# Side-chain swaps in an antibody against a putative nucleotidyltransferase

The starting design is an antibody Fv whose heavy and light chains sit on a largely helical face of a putative nucleotidyltransferase from Actinomycetes. All structures and binding changes here are computed predictions, with no measurement to confirm them.

Starting design: VH: QVQLVQSGAEVKKPGASVKVSCKASGYTSTTNTFHWVRQAPGQGLEWMGYINPIYGFPKYHQNFKDRVTMTRDTSISTAYMELSRLRSDDTAVYYCARREYDYTSGTLEEYWGQGTTVTVSS VL: DIVMSQSPSSLSASVGDRVTITCKSSQSSLKGLFRAFAVAWYQQKPGKSPKLLIYWLSKRESGVPDRFSGSGSGTDFTLTISSLQPEDFATYYCQQGFPRYTFGQGTKLEIK

Target: MITPSTSTQNYDLPKKQIVLAILRKFGVVRAQLFGSAARGELGPNSDIDLLVELDGKVDYGKLLLLSEELEVATGRRFDVLTSIKEVFRPYIEPELVELPL

Predicted complex (target, then binder):
Amino acid sequence: MITPSTSTQNYDLPKKQIVLAILRKFGVVRAQLFGSAARGELGPNSDIDLLVELDGKVDYGKLLLLSEELEVATGRRFDVLTSIKEVFRPYIEPELVELPL
Amino acid sequence: QVQLVQSGAEVKKPGASVKVSCKASGYTSTTNTFHWVRQAPGQGLEWMGYINPIYGFPKYHQNFKDRVTMTRDTSISTAYMELSRLRSDDTAVYYCARREYDYTSGTLEEYWGQGTTVTVSS
Amino acid sequence: DIVMSQSPSSLSASVGDRVTITCKSSQSSLKGLFRAFAVAWYQQKPGKSPKLLIYWLSKRESGVPDRFSGSGSGTDFTLTISSLQPEDFATYYCQQGFPRYTFGQGTKLEIK
Repeated sequence: MITPSTSTQNYDLPKKQIVLAILRKFGVVRAQLFGSAARGELGPNSDIDLLVELDGKVDYGKLLLLSEELEVATGRRFDVLTSIKEVFRPYIEPELVELPL
Repeated sequence: QVQLVQSGAEVKKPGASVKVSCKASGYTSTTNTFHWVRQAPGQGLEWMGYINPIYGFPKYHQNFKDRVTMTRDTSISTAYMELSRLRSDDTAVYYCARREYDYTSGTLEEYWGQGTTVTVSS
Repeated sequence: DIVMSQSPSSLSASVGDRVTITCKSSQSSLKGLFRAFAVAWYQQKPGKSPKLLIYWLSKRESGVPDRFSGSGSGTDFTLTISSLQPEDFATYYCQQGFPRYTFGQGTKLEIK
């Protein structure tokens, strides 16, 4: 086994195809899960954590609308980030799971 | 211009149900969420829930969850809110509101209906 | 649930005054930092529907005069009216959250 990140780890993403379609609609070119969803430990009331890259400049209004549409479409709150603060990087980077955009 | 027109005032007895309608007119996107907000006399705004016509899953505030049903008829651009088992403290003005986001300009406009007065008295 | 604590509950001021209304959110999650940006302010005149003034923390709705401004960070948010006019007599509400709304309890602004 070369790396744990290349092993087949299960992750939780409710309504995955709808989520991917919404991400593409908003110009997201890369999306990665982290947190409980990425670990396959998503609780019934847990938020879904996403790290996203946009195809242009960051627009906080657009991010709010993306988050709103994801929640309305899935019934579950999404916490969407465009960057990781350095203090959190050692905890978040090892668990990132790439979504197939 | 988008305009939201609500059904007329209602007088109900305790234990009854009321169904308020909200019709969108003018150019509108069919993807926008309808919100319902009420206001008792002399009180603040109380969010009741939303329904999105495309995704179809309403979400209700916990205080109304067991008594409210929100529905939509896309063929006539109308949203409905039905509140059952009415009590005197459900006396309020009931508003619908709808957001229109312009993806081109990146701006948001929010439209409110005129309000529907519901009076619950014995 | 998020609670928005608005102050003051009522306020009297004269035409031309600078007026400040504040809201504090009970939510302080570091994970959702951009959600502090999801703050709006509403004006409501007696007998009328609420009117959106400010959205996304500081952006004015179309047709809203320049004297209205929104600001804040973290859990503390402010609506400012830089020079009060007679038509600004109203009740003001803060609101946080999308798509689920949480309203503050309101601030009644009376003009002397």

Numbering is sequential along each chain, not by an antibody scheme. Light Phe34, Phe37, Ala38 and Trp56 gather around target Leu64, while heavy Tyr50, Asn52 and Tyr55 and light Pro99 surround target Val72. Each design is made from, and compared with, the best so far, called the template.

## 1. Heavy Asn52Tyr

Q: Heavy Asn52, in CDR-H2, rests against target Val72. What does Asn52Tyr do?

A: It is expected to reduce affinity. Tyrosine keeps Val72 and reaches target Glu69, and other heavy residues gain contacts. However, light Phe34 loses target Val80, and light Arg35 loses its salt bridge to target Asp79. The extra bulk may unsettle the light chain's fit.

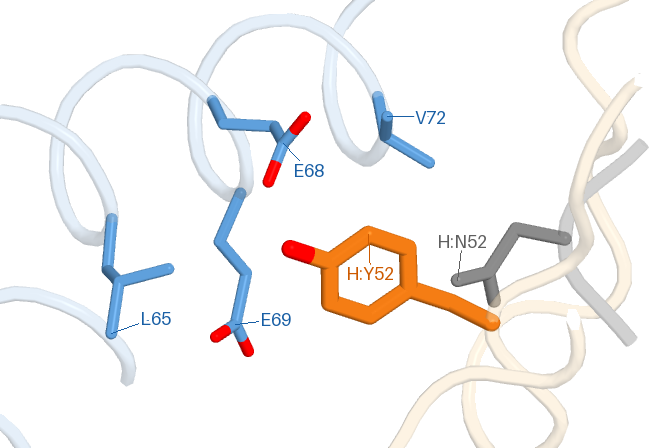
Heavy Asn52Tyr, with the old side chain gray, the new one orange, and target Leu65, Glu68, Glu69 and Val72 blue. Each close-up shows one of several predicted models, with close polar atoms joined by dashes; only those that persist from model to model count as bonds in the text.

## 2. Light Pro99Phe

Q: Light Pro99, in CDR-L3, lies against target Glu68, Glu71 and Val72. How does Pro99Phe fare?

A: This design is expected to be a much weaker binder. It cannot be placed reliably on the target, so its contacts are unknown. Proline's compact, rigid ring may shape the loop in a way phenylalanine cannot.

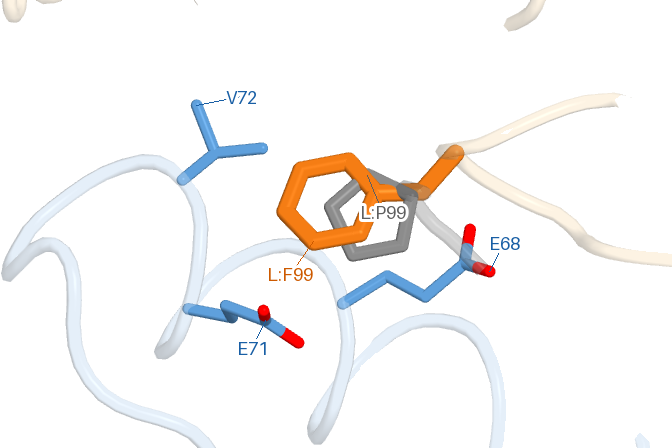
Light Pro99Phe with target Glu68, Glu71 and Val72.

## 3. Light Ala38Trp/Arg100Lys

Q: Light Ala38 (CDR-L1) touches target Leu64, and light Arg100 (CDR-L3) grazes target Glu71. What follows from Ala38Trp/Arg100Lys?

A: The pair is expected to reduce affinity greatly. Tryptophan still meets Leu64, lysine makes no lasting contact, and light Phe37 loses target Tyr60. Crowding by the large indole is plausible, but the swaps cannot be separated.

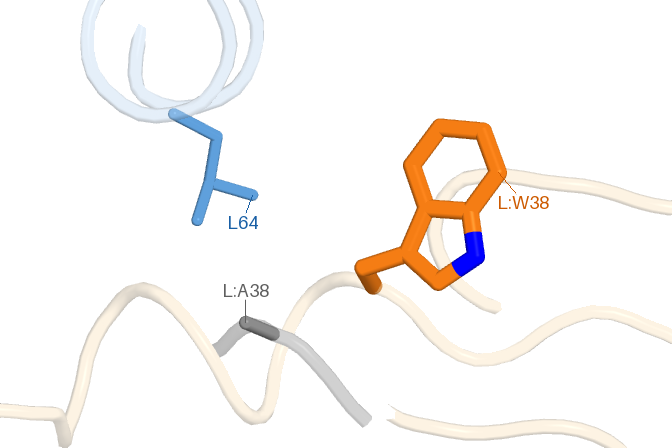
Light Ala38Trp with target Leu64.

## 4. Heavy Thr33Ile/Phe57Leu

Q: Heavy Thr33 (CDR-H1) just reaches target Val72, and heavy Phe57 (CDR-H2) brushes target Lys15 and Ala73. What about Thr33Ile/Phe57Leu?

A: A weaker binder is expected. Isoleucine settles against Val72, while leucine keeps only a faint contact with Lys15. These contacts do not explain the decline.

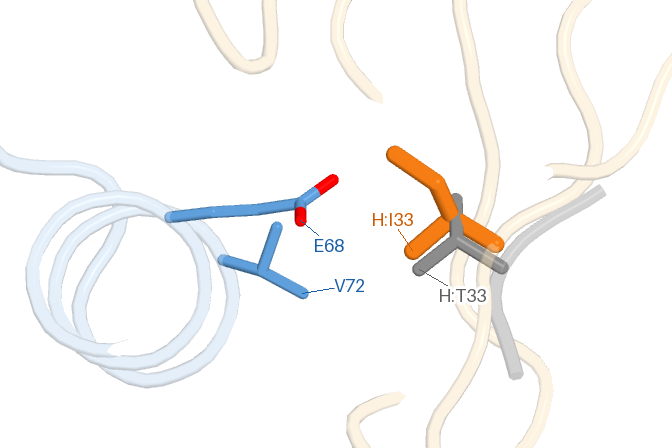
Heavy Thr33Ile with target Glu68 and Val72.

## 5. Heavy Tyr103Ile/Gly106Ser

Q: In CDR-H3, heavy Tyr103 leans on target Phe26, and heavy Gly106 has no consistent partner. What does Tyr103Ile/Gly106Ser do?

A: It is expected to enhance affinity, and both swaps enter the template. Isoleucine touches target Lys25, Phe26 and Lys62, and serine hydrogen-bonds to target Asp59. A branched aliphatic group may suit the lysines' hydrocarbon stems, and a hydroxyl complements a carboxylate, but neither swap can be credited alone.

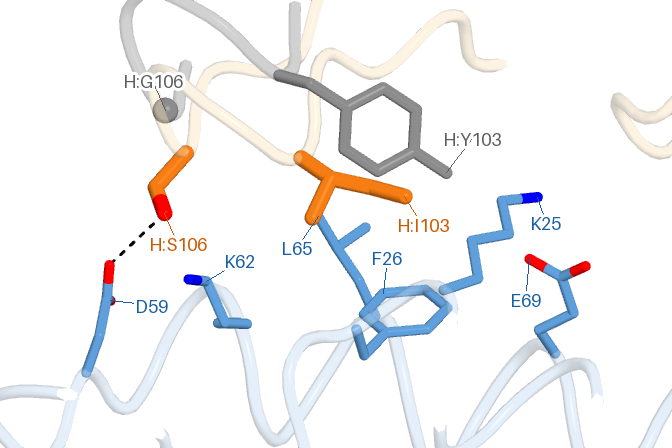
Heavy Tyr103Ile/Gly106Ser with target Lys25, Phe26, Asp59, Lys62, Leu65 and Glu69.

## 6. Light Phe34Ile/Phe37Glu

Q: In CDR-L1, light Phe34 covers target Leu63, Leu64, Ser67 and Val80, and light Phe37 meets target Tyr60 and Leu64. How does Phe34Ile/Phe37Glu compare?

A: It is expected to be a weaker binder. Isoleucine holds no stable contact, and glutamate only skims Tyr60. Removing two rings and adding a charge probably suits this hydrophobic patch poorly.

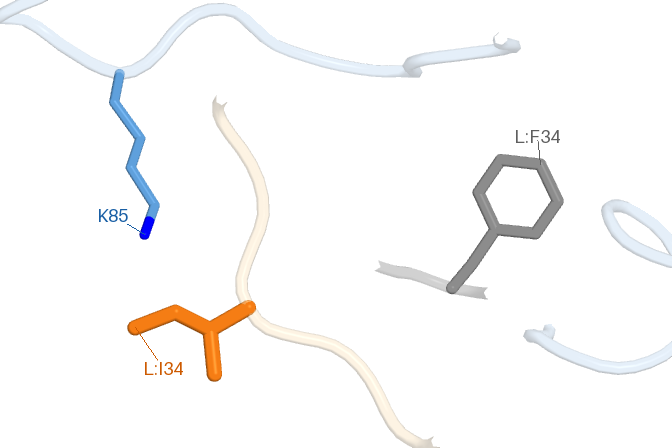
Light Phe34Ile with target Lys85, the old binder overlaid on the new pose.

## 7. Heavy Ile103Met/light Ala38Trp

Q: Heavy Ile103 contacts target Lys25, Phe26 and Lys62, and light Ala38 contacts target Leu64. What happens with methionine and tryptophan, respectively?

A: Affinity is expected to fall sharply. The binder shifts: methionine only grazes target Asp59, Lys62 and Leu65, while tryptophan stays on Leu64. Despite new hydrogen bonds elsewhere, heavy Ser106 loses Asp59, and light Phe34 loses target Leu63 and Leu64. Ala38Trp, shared with design 3, is a suspect, though neither design isolates it.

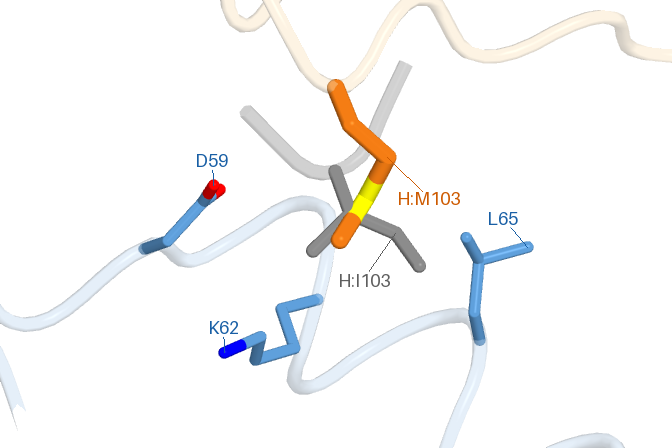
Heavy Ile103Met with target Asp59, Lys62 and Leu65, the old binder overlaid on the new pose.

## 8. Heavy Tyr55Asn/Ile103Phe

Q: Heavy Tyr55 (CDR-H2) lies across target Glu69, Val72 and Ala73, hydrogen-bonding to Glu69. Heavy Ile103 meets target Lys25, Phe26 and Lys62. What does Tyr55Asn/Ile103Phe bring?

A: A far weaker binder is expected. No trustworthy pose emerges, so any reason is tentative: asparagine may be too short to replace tyrosine, and phenylalanine may fit differently from isoleucine.

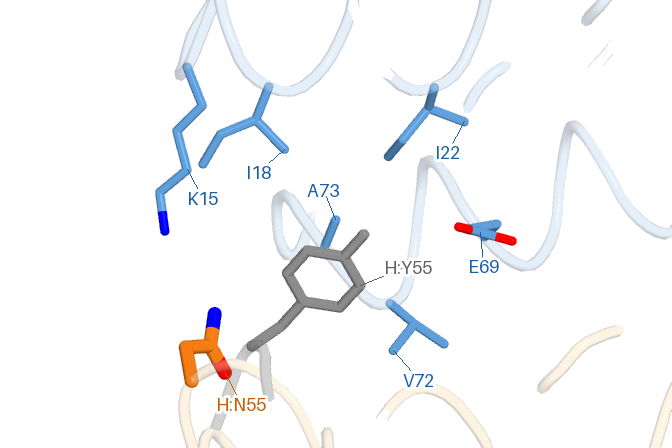
Heavy Tyr55Asn with target Lys15, Ile18, Ile22, Glu69, Val72 and Ala73.

## 9. Heavy Tyr55Glu

Q: What if heavy Tyr55, on target Glu69, Val72 and Ala73, becomes glutamate?

A: The swap is expected to reduce affinity substantially. Glutamate forms a salt bridge with target Lys15 but gives up the tyrosine's packing and hydrogen bond. That charge pair apparently cannot replace a ring covering the helix.

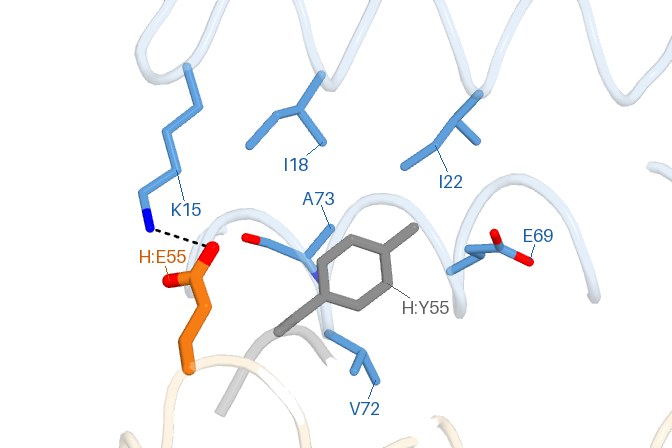
Heavy Tyr55Glu with target Lys15, Ile18, Ile22, Glu69, Val72 and Ala73.

## 10. Light Phe98Ile

Q: In the template, light Phe98 (CDR-L3) touches target Leu64, Ser67 and Glu68. How does Phe98Ile fare?

A: This design is expected to be a stronger binder and becomes the template. Isoleucine keeps Leu64 and Glu68. Light Arg35 gains a salt bridge to target Glu71, although light Ala38 leaves Leu64. The smaller side chain may let neighbouring loops settle more favorably.

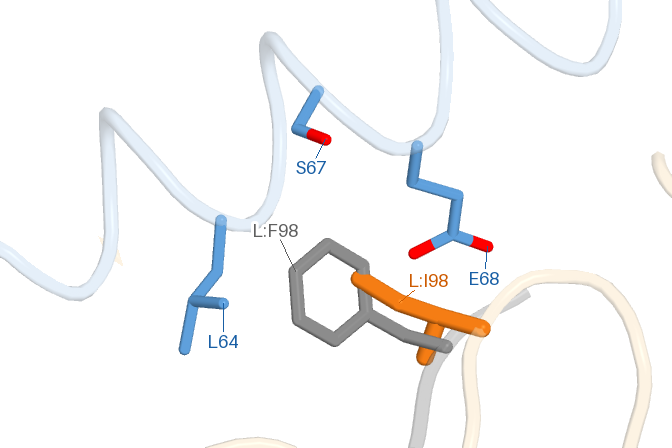
Light Phe98Ile with target Leu64, Ser67 and Glu68.

## 11. Heavy Asn52Tyr

Q: Heavy Asn52 still rests on target Val72. What does Asn52Tyr do in this template?

A: Here it is expected to reduce affinity greatly. The new tyrosine touches target Glu69 and Val72 and hydrogen-bonds to Glu69, while heavy Tyr55 loses those very interactions. The two rings seem to compete for one site.

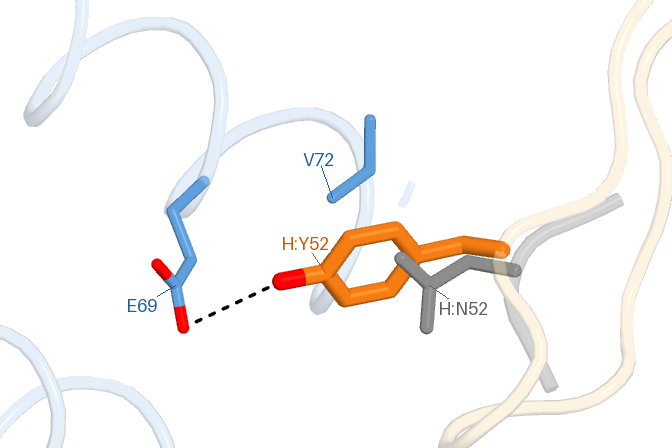
Heavy Asn52Tyr with target Glu69 and Val72.

## 12. Heavy Ser106Asp

Q: Heavy Ser106 hydrogen-bonds to target Asp59. What follows from Ser106Asp?

A: The result is expected to be a much weaker binder. Aspartate puts a negative charge beside Asp59, heavy Tyr101 loses its hydrogen bond to target Glu69, and heavy Ile103 leaves target Lys25 and Phe26. Repulsion probably displaces CDR-H3.

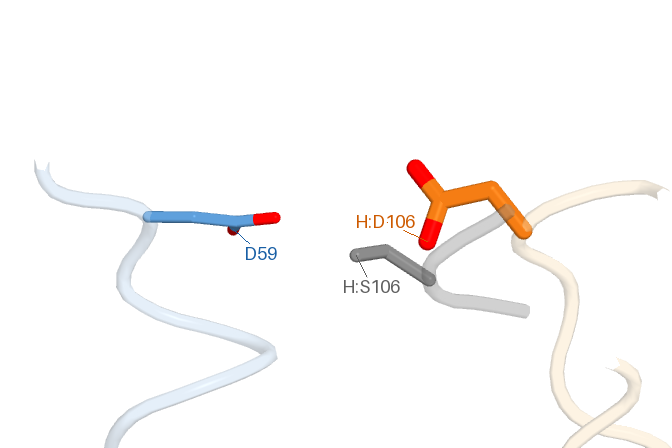
Heavy Ser106Asp with target Asp59, the old binder overlaid on the new pose.

## 13. Heavy Tyr101Phe

Q: Heavy Tyr101 (CDR-H3) sits on target Leu65 and hydrogen-bonds to target Glu69. What does Tyr101Phe do?

A: Reduced affinity is expected. Phenylalanine keeps Leu65 but lacks the bonding hydroxyl. Light Ala38 regains target Leu64, and light Arg35 loses its bridge to target Glu71. The cost may come from this wider rearrangement, so the missing hydrogen bond need not be responsible.

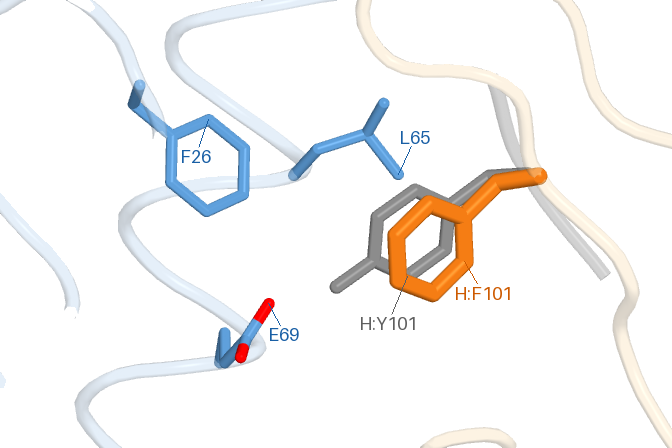
Heavy Tyr101Phe with target Phe26, Leu65 and Glu69.

## 14. Heavy Asn52Tyr/light Phe34Leu

Q: Heavy Asn52 meets target Val72, and light Phe34 spans target Leu63, Leu64, Ser67 and Val80. What happens with tyrosine and leucine, respectively?

A: Together they are expected to reduce affinity sharply. Tyrosine keeps Val72, while leucine retains only Leu63 and Leu64. Nearby light residues gain hydrophobic contacts, but light Arg35 loses its bonds to target Glu71 and the Phe78 backbone. Asn52Tyr alone already carries a large predicted penalty, so leucine's share is unclear.

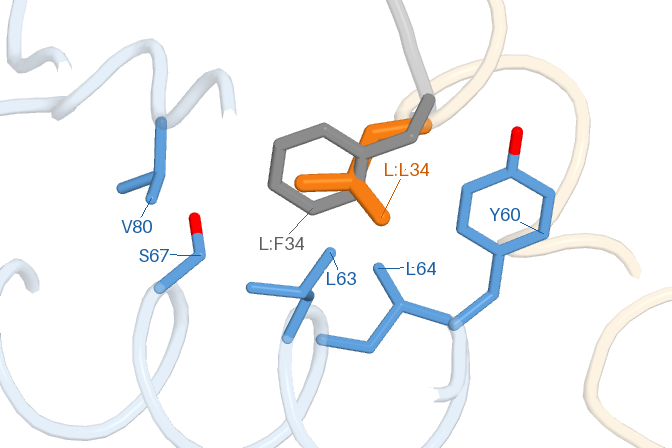
Light Phe34Leu with target Tyr60, Leu63, Leu64, Ser67 and Val80.

## 15. Heavy Tyr101Val

Q: Heavy Tyr101 touches target Leu65 and hydrogen-bonds to target Glu69. How does Tyr101Val compare?

A: Affinity is expected to stay about the same, and the template is kept. Valine holds Leu65 without the hydrogen bond, suggesting that bond is dispensable. Unlike phenylalanine, it leaves the light Arg35 salt bridge intact, which may explain the difference.

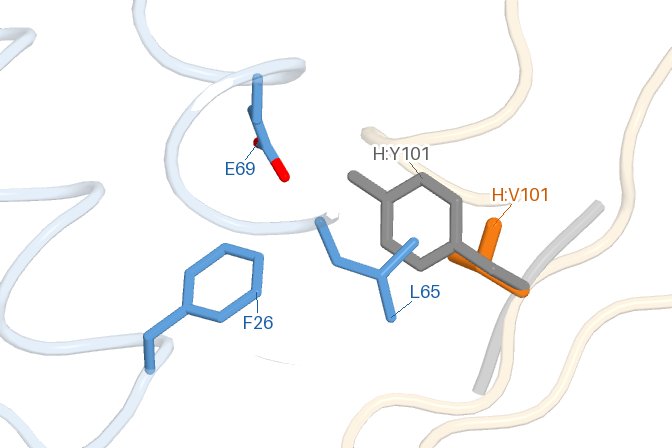
Heavy Tyr101Val with target Phe26, Leu65 and Glu69.

## 16. Light Leu30Gln

Q: Light Leu30, in CDR-L1, has no persistent target contact. What does Leu30Gln do?

A: A comparable binder is expected, and the swap is not carried forward. Glutamine finds no regular partner either, so this position probably lies outside the interface.

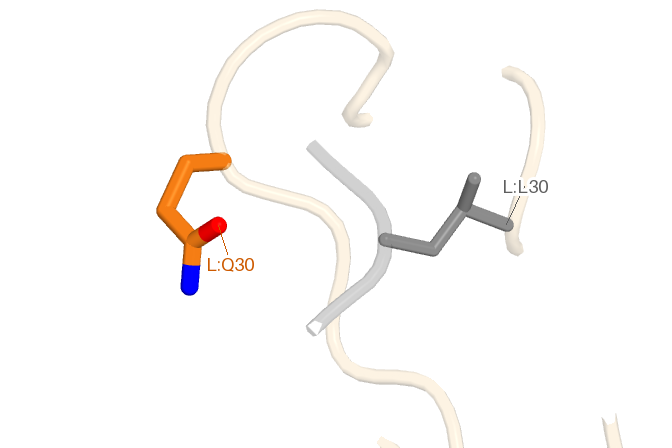
Light Leu30Gln, the old binder overlaid on the new pose, with no target residue near enough to draw.

## 17. Light Arg35Asn

Q: Light Arg35 (CDR-L1) forms a salt bridge with target Glu71, hydrogen-bonds to the target Phe78 backbone and lies against the like-charged target Arg77. How does Arg35Asn fare?

A: It is expected to be a weaker binder. Asparagine makes no lasting contact, and light Phe34 loses target Val80. Light Arg100 takes over the Glu71 bridge, also near Arg77. The original arginine's contacts apparently outweigh any repulsion.

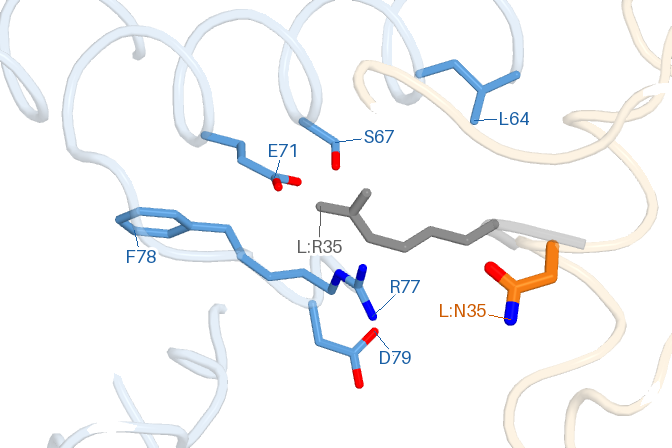
Light Arg35Asn with target Leu64, Ser67, Glu71, Arg77, Phe78 and Asp79.

## What this target wants

The best overall is design 10, combining heavy Tyr103Ile/Gly106Ser with light Phe98Ile. It is expected to be a much stronger binder than the starting design, and its interface is predicted with confidence.

Final design: VH: QVQLVQSGAEVKKPGASVKVSCKASGYTSTTNTFHWVRQAPGQGLEWMGYINPIYGFPKYHQNFKDRVTMTRDTSISTAYMELSRLRSDDTAVYYCARREYDITSSTLEEYWGQGTTVTVSS VL: DIVMSQSPSSLSASVGDRVTITCKSSQSSLKGLFRAFAVAWYQQKPGKSPKLLIYWLSKRESGVPDRFSGSGSGTDFTLTISSLQPEDFATYYCQQGIPRYTFGQGTKLEIK

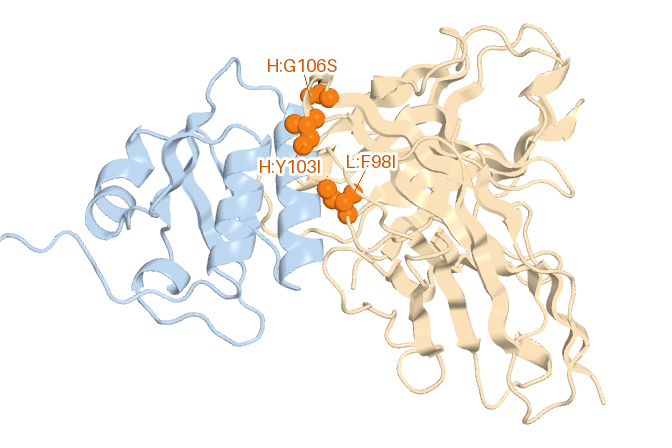
The final complex, with the target pale blue, the binder pale orange, and side chains that differ from the start as orange spheres.

The predictions favor close nonpolar packing along the target helix bearing Leu64, Leu65 and Val72. Heavy Tyr55 and light Phe34 supply aromatic cover, as do heavy Tyr50 and light Trp56, which are never varied. Smaller residues are preferred over large rings elsewhere: asparagine at heavy 52, isoleucine at light 98 and proline at light 99. Heavy 101 accepts tyrosine or valine against target Leu65, but phenylalanine less well.

At the edges, the predictions favor heavy Ile103 together with Ser106, pairing a branched side chain near target Phe26 with a neutral hydrogen-bond donor for target Asp59. They also favor arginine at light 35, long enough to reach target Glu71 and the Phe78 backbone.

They argue against acidic residues at heavy 55 or 106, tyrosine at heavy 52 and phenylalanine at light 99. Tryptophan at light 38 and removal of the rings at light 34 and 37 also look unfavorable, though that evidence comes only from combined swaps.